The binder covers a largely helical surface of acyl carrier protein from Burkholderia ubonensis. Small and polar side chains lie at one end of this patch, hydrophobic ones run through it, and acidic ones are scattered along the helices and adjoining loops. All structures and binding effects described here come from evaluating computer-built models of the complex, and none has been measured.

Target sequence: MNAVTSSSTREQDAQAIFEWCAKYIGQILNLEPERIVQTDSLDVLGLDSATATSMVIELENRFGVDVPIAMVFAEPTLGDIAYRIAERMADAACERGAA

Starting design, a 94-residue helical minibinder: PSLEEMGEEFLRIARTGDREAFEREFDEMLRLREELVEARDRARREGDEERARELDREARRVRRSILLALRAYAQSGGDKEDFDAFAAKLARAQ

This is the structural model for those sequences.
């Protein structure tokens, strides 16, 4: 039952993931991370497919979860992407607790 | 061939930008990953946890090879629409 192990932890994870993405994208686009906001989309920011794939690879390495590449393109905003990854992190933590 | 050799060959194919060759290898690597995952799940049901962990590591390694090749394909001028179709196919297998 304990499906939501920590809602505040999930929000913290989502914020950390978003901030990481903003730094990553800012480095690529030569923009200050502060110019990148939760409601931005990868399409509007102009990230190409190779760059987005690189971001997925690094996200998986950094946060220890599988990140479906199609999900990254399907979500409307960076905030939504970050939230969905935080959900996957919470699910992985629940599996460890259930073991 | 080893998973390392298969991954290296997949990267080489991806870098050519040849859509048909890439698709064939992409589908083959996906099938391999699916077989490894099924074997892992079977080992878990049988209580062979060491075998299951080994198969899980192999499946993750194949997934990483697929992601690296997909990136290389995009970097080599692969069409966006084709890329999106491959990405969707990978996501369904996850």
């Amino acid at each position: 039952m304990n499906a939501v192990t920590s809602s505040s932890t999930r929000e913290q994870d989502a914020q950390a993931i978003f901030e990481w993405c903003a730094k990553y994208i800012g480095q690529i686009l030569n923009l200050e991370p502060e110019r990148i906001v939760q409601t931005d989309s990868l399409d509007v920011l102009g990230l190409d497919s190779a760059t987005a794939t690189s971001m997925v690879i690094e996200l998986e390495n950094r946060f220890g979860v599988d990140v479906p590449i199609a999900m990254v393109f399907a979500e409307p905003t960076l905030g939504d992407i970050a939230y969905r990854i935080a959900e996957r992190m919470a699910d992985a933590a629940c599996e460890r607790g259930a073991a | 061939p080893s998973l390392e050799e298969m991954g290296e060959e997949f990267l080489r194919i991806a870098r050519t930008g040849d859509r048909e060759a890439f698709e064939r290898e992409f589908d083959e690597m996906l099938r391999l990953r699916e077989e490894l995952v099924e074997a892992r799940d079977r080992a878990r049901r049988e209580g062979d946890e060491e075998r299951a962990r080994e198969l899980d590591r192999e499946a993750r390694r194949v997934r990483r090879s697929i992601l690296l090749a997909l990136r290389a394909y995009a970097q080599s001028g692969g069409d966006k629409e084709d890329f999106d179709a491959f990405a969707a196919k990978l996501a369904r297998a996850q």

At the start, binder helix 3 makes most of the contacts, including salt bridges from R63 to target E60 and D66, while helix 4 adds F83. Each variant is built on, and compared with, the best design so far, called the working design.

The first variant is V37S/A74S. Binder V37, in helix 2, has no stable contact with the target, and A74, in helix 3, rests on target A50. The predicted effect is strongly positive, and this becomes the working design. S74 only grazes A50, but binder R71 gains a salt bridge to target E58, and binder F83 and A91 now reach target T53 and A70, respectively. The benefit may come from this resettling, though neither mutation can be credited alone.

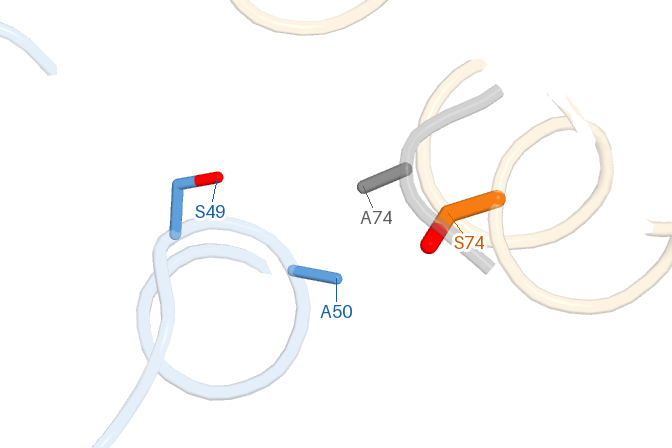
A74S beside target S49 and A50, with the old side chain gray, the new one orange and target residues blue. Here and below, any dashes link polar atoms that lie close in one sampled model; only those that persist from model to model count as bonds in the text.

L3E/E34Q changes residues in binder helices 1 and 2 that do not engage the target. It is computed to be neutral and is not kept. The new side chains also stay out of the interface, which probably explains the indifference.

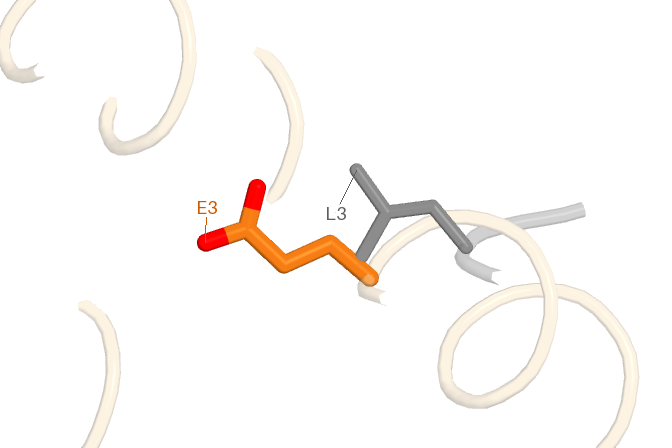
L3E, with no target residue near enough to draw.

In L68M/D84L, the helix 3 leucine lies against target I57, and the helix 4 aspartate hydrogen-bonds to target S49. The pair is computed to be strongly unfavorable. The binder shifts: M68 scarcely reaches I57, L84 settles on target F73, and binder R60 and R71 lose their salt bridges. Leucine's side chain cannot hydrogen-bond, so a polar anchor that sets the binder's position may have been lost.

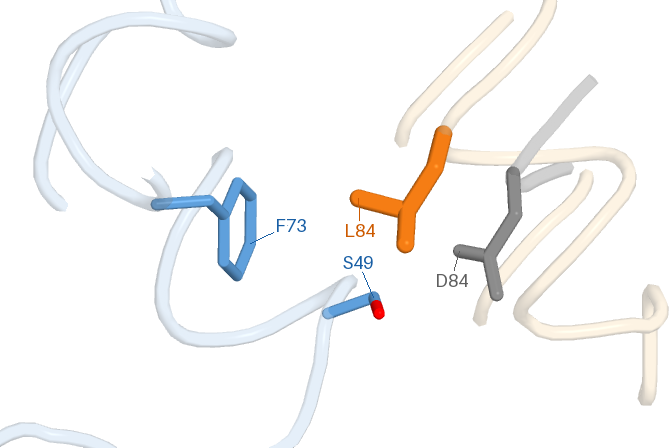
D84L with target S49 and F73.

R64Q/L67V alters the middle of helix 3. Binder R64 forms a salt bridge with target E60 and hydrogen-bonds to N61 and the I57 backbone, while binder L67 leans on I57. The predicted effect is strongly negative, and no reliable bound arrangement emerges. Glutamine lacks the charge and valine has less reach, so either could be responsible.

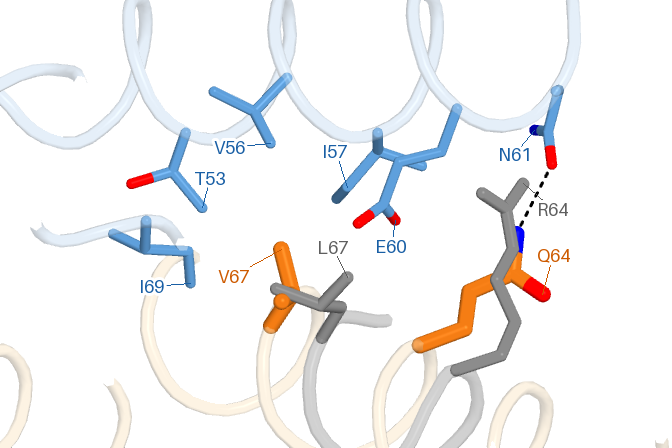
R64Q and L67V near target V56, I57, E60 and N61.

L67H/D84N replaces the leucine on target I57 and the aspartate bonded to target S49. This is computed to be highly unfavorable, and the binder's placement is too uncertain to read contacts from. Polar histidine may suit the hydrophobic surface poorly, and neutral asparagine may be a weaker partner for the serine hydroxyl.

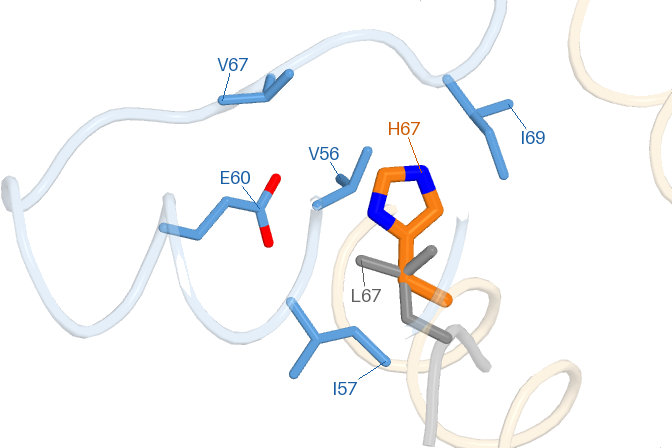
L67H among target V56, I57, E60, V67 and I69.

F83M/Q94I changes a helix 4 ring that covers target S49, A50 and T53, and the binder's terminal residue, which touches target P68. The predicted effect is positive, and both mutations join the working design. M83 keeps only A50, and I94 has no lasting contact. However, binder L67 now reaches target V56, and binder L70 meets target T53. A slimmer, flexible side chain at 83 may let helix 3 sit more snugly.

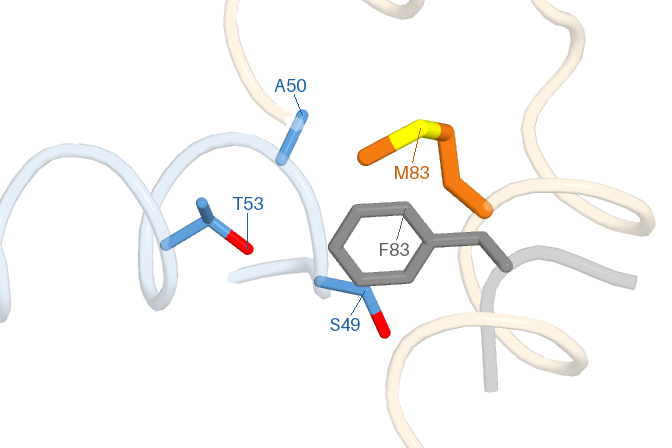
F83M with target S49, A50 and T53.

R64L/R71W exchanges two helix 3 arginines. R64 bonds to target E60 and N61, while R71 lies along target S54 and I57 and pairs with E58. The variant is computed to be strongly unfavorable and has no dependable pose. Neither replacement can pair with a glutamate, a likely cost on this acidic surface.

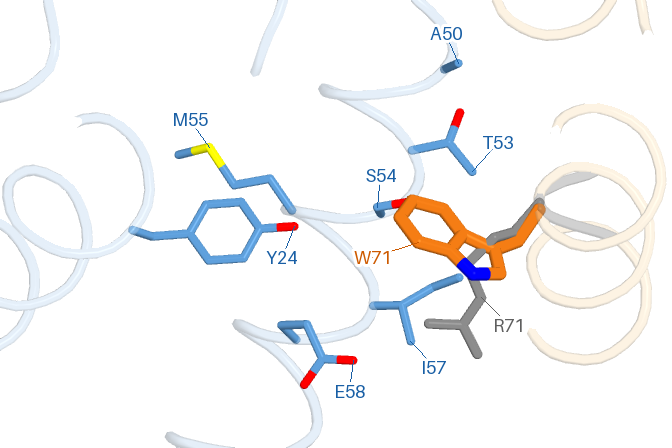
R71W laid onto the earlier pose, near target T53, S54, I57 and E58.

R33F/I94E changes a helix 2 residue and the binder's terminus, neither in steady contact with the target. It is computed to be favorable and is carried forward. F33 remains out of contact, but E94 lies against target P68 and I69 and hydrogen-bonds to the backbone of I69 and A70. Binder A91 also gains target F73. A carboxylate is a good acceptor for exposed backbone NH groups at the start of a helix, making E94 the likelier contributor.

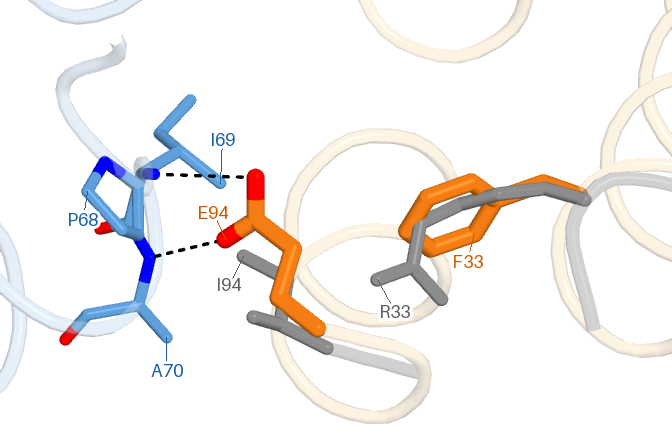
The R33F/I94E variant, with target P68, I69 and A70.

L67M/E94D varies that glutamate and the leucine on target V56 and I57. The predicted effect is negative. M67 keeps both partners and adds target T53, but D94 retains only target P68. Binder R63 loses its bridge to target D66, and A91 leaves target F73. Aspartate has the same charge as glutamate but is probably too short to make the backbone bonds.

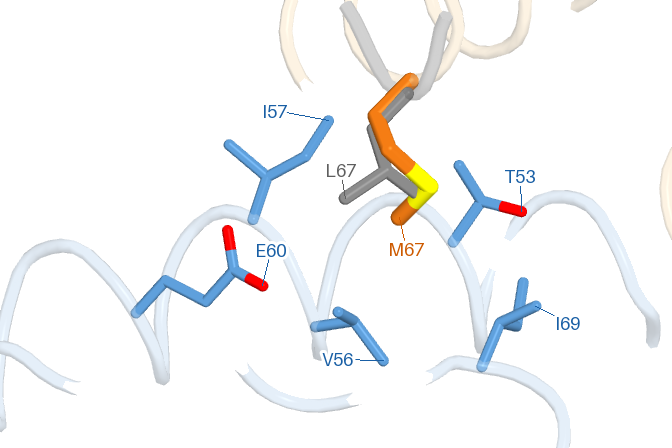
L67M near target T53, V56 and I57.

In L70F/A91G, binder L70 only brushes target T53, whereas A91, in helix 4, fits against target A70 and F73. The combination is computed to be unfavorable. F70 spreads over target S49, A50 and T53, but G91 hardly touches A70. Binder M83 loses A50, and L67 trades target V56 for I69. The new ring may displace its neighbors, while glycine gives up a packing methyl group and tends to loosen helices.

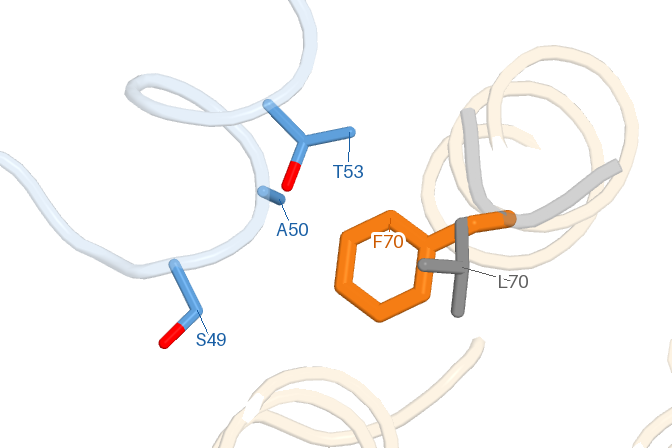
L70F with target S49, A50 and T53.

R71W/E94Y replaces the arginine paired with target E58 and the glutamate bonded to the backbone of target I69 and A70. The predicted effect is large and negative, with no trustworthy placement of the binder. Both variants containing W71 behave this way, casting suspicion on the tryptophan without isolating it.

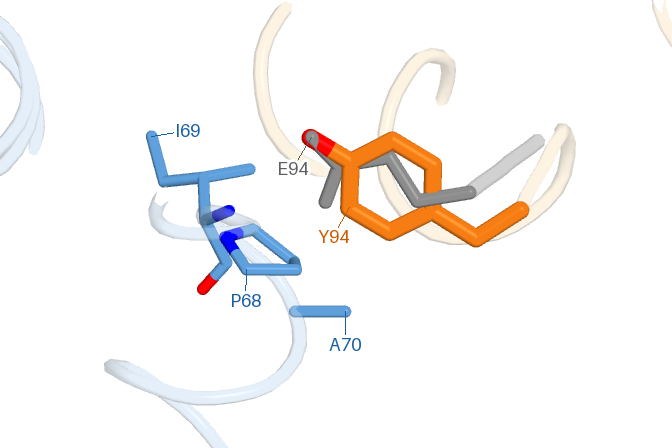
E94Y laid onto the earlier pose, beside target P68, I69 and A70.

G7F/E94Q changes the same glutamate along with a helix 1 glycine outside the interface. The predicted effect is neutral, so the working design stands. F7 makes no steady contact, while Q94 keeps target P68 and the bond to the I69 backbone. Set beside the aspartate variant, this suggests that reach matters more here than charge.

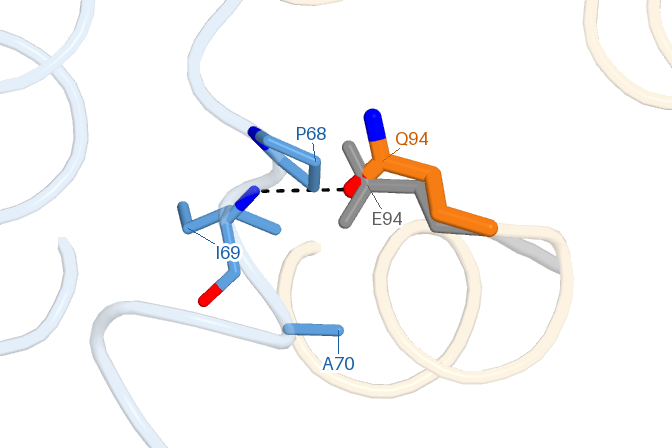
E94Q with target P68, I69 and A70.

L67G/D84S shrinks the binder residues that meet target V56 and I57 and target S49, respectively. It is computed to be strongly unfavorable. The binder moves, with the G67 backbone bonding to target S54 and S84 just skimming target S49 and F73. Binder R60 and R63 find new partners, but the bridges from R63 to target D66 and R64 to target E60 break. Both original side chains may help hold the helices in register.

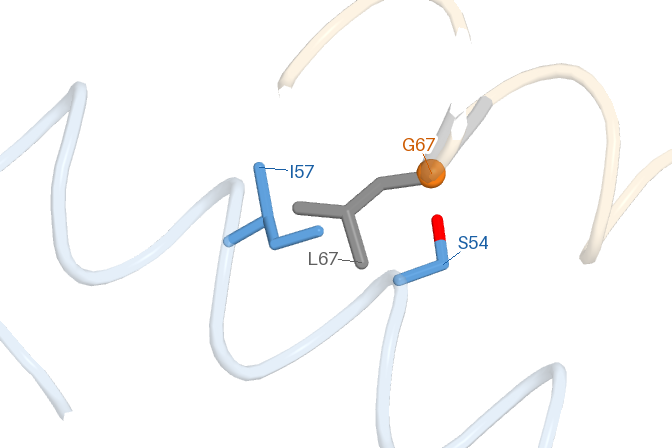
L67G near target S54 and I57, with the old binder laid onto the new pose.

P1S/E25K alters the binder's first residue and a helix 2 position, both without stable target contacts. It is computed to make essentially no difference and is left behind, as might be expected when neither new residue engages the target.

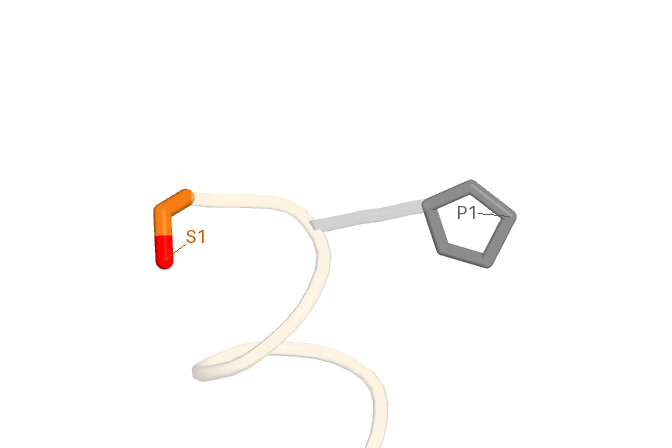
P1S, with the old binder laid onto the new pose and no target residue in range.

L68F/L70M changes helix 3 leucines that touch target I57 and, lightly, target T53. The predicted effect is again neutral, and the leucines stay. F68 still lies on I57, and M70 rests against T53. These positions appear to accept some other hydrophobic shapes.

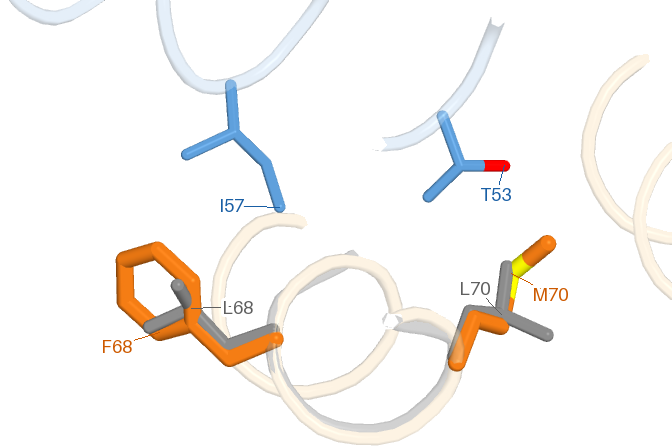
L68F and L70M with target T53 and I57.

L67Q/A91T puts polar groups where the binder meets target V56 and I57 through L67, and target A70 and F73 through A91. This is computed to be highly unfavorable. Q67 keeps only I57 and T91 only A70. Binder R60 loses its bridge to target D66, and E94 its packing against target I69. These nonpolar surfaces probably offer little in return for stripping water from a polar side chain.

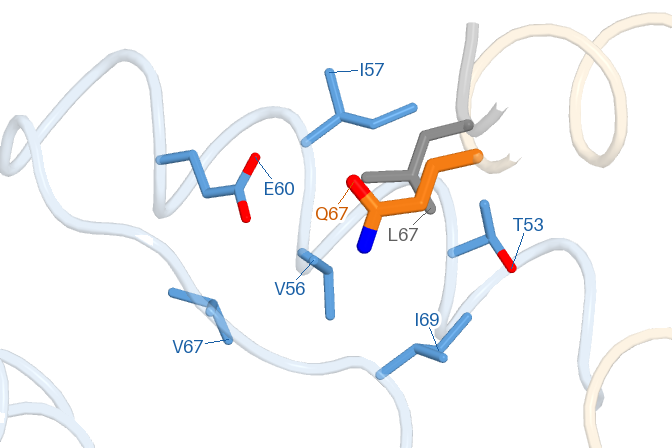
L67Q near target T53, V56, I57 and I69.

D84T/E94L replaces the binder carboxylates that hydrogen-bond to target S49 and to the backbone of target I69 and A70. The predicted effect is strongly negative, and the pose is unresolved. Since an earlier working design tolerated isoleucine at 94, losing D84 is the likelier cause.

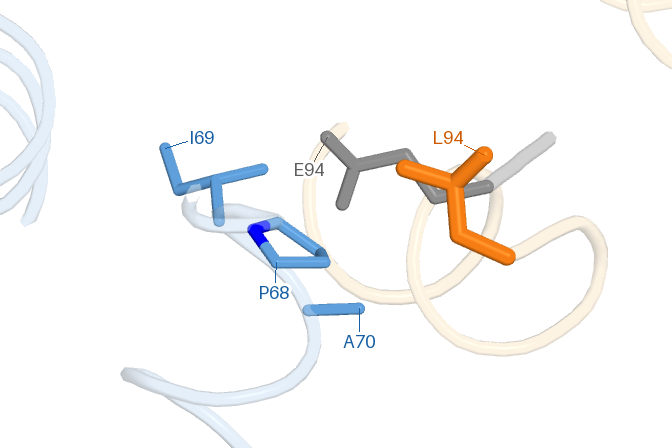
E94L with target P68, I69 and A70.

R64Y/R71K changes the arginines paired with target E60 and E58. It is computed to be unfavorable. Y64 makes only glancing contact with target I57, E60 and N61, while K71 keeps I57 but loses S54 and E58. Binder R63 also loses its bridge to target D66. Lysine preserves the charge, so arginine's longer reach and forked tip may matter, although the tyrosine could account for the loss.

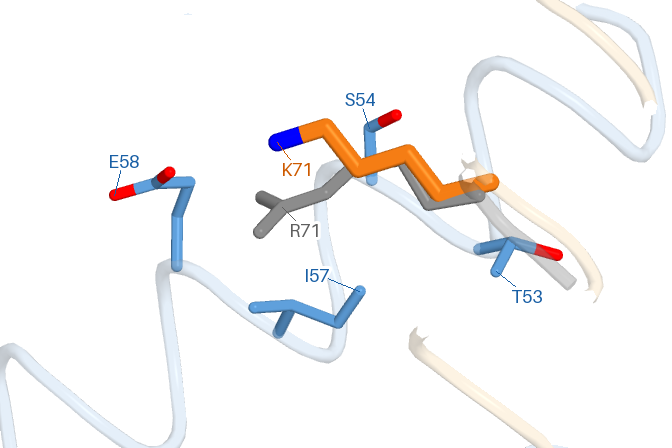
R71K with target T53, S54, I57 and E58.

The best design overall carries R33F/V37S/A74S/F83M/Q94E. It is computed to be far more favorable than the start, and its interface is modelled with confidence.

Final sequence: PSLEEMGEEFLRIARTGDREAFEREFDEMLRLFEELSEARDRARREGDEERARELDREARRVRRSILLALRAYSQSGGDKEDMDAFAAKLARAE

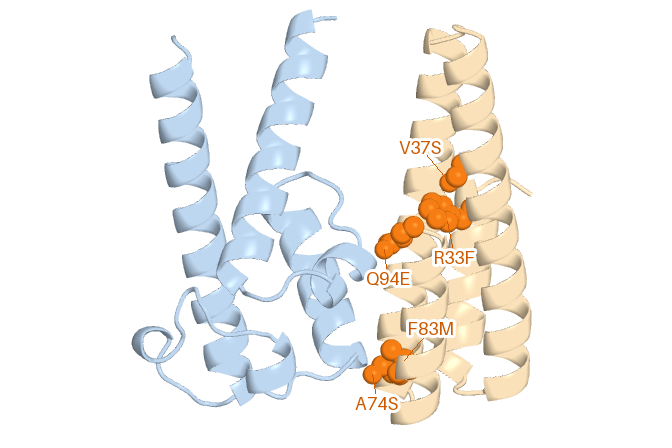
The final complex, with the target pale blue, the binder pale orange and side chains that differ from the start as orange spheres.

For this target, the predictions favor a hydrophobic center held in place by polar contacts. Binder helix 3 presents leucine at 67 to target V56 and I57, supported by leucine or phenylalanine at 68. Around them, arginines at 60, 63, 64 and 71 engage target E58, E60 and D66. On helix 4, K80 pairs with target D48, M83 covers target A50, and D84 bonds to target S49, while A87, L90 and A91 fit against the target's I69, A70 and F73 patch. At 94, a long hydrogen-bonding side chain, glutamate or glutamine, reaches the target backbone.

Because mutations come in pairs, the lessons for single positions remain inferences. Still, every variant that replaces binder R64, L67, R71, D84 or A91 is predicted to bind less well. The models therefore argue against shrinking these central nonpolar residues or making them polar, replacing the arginines with hydrophobic or aromatic groups, and giving up the aspartate that meets target S49.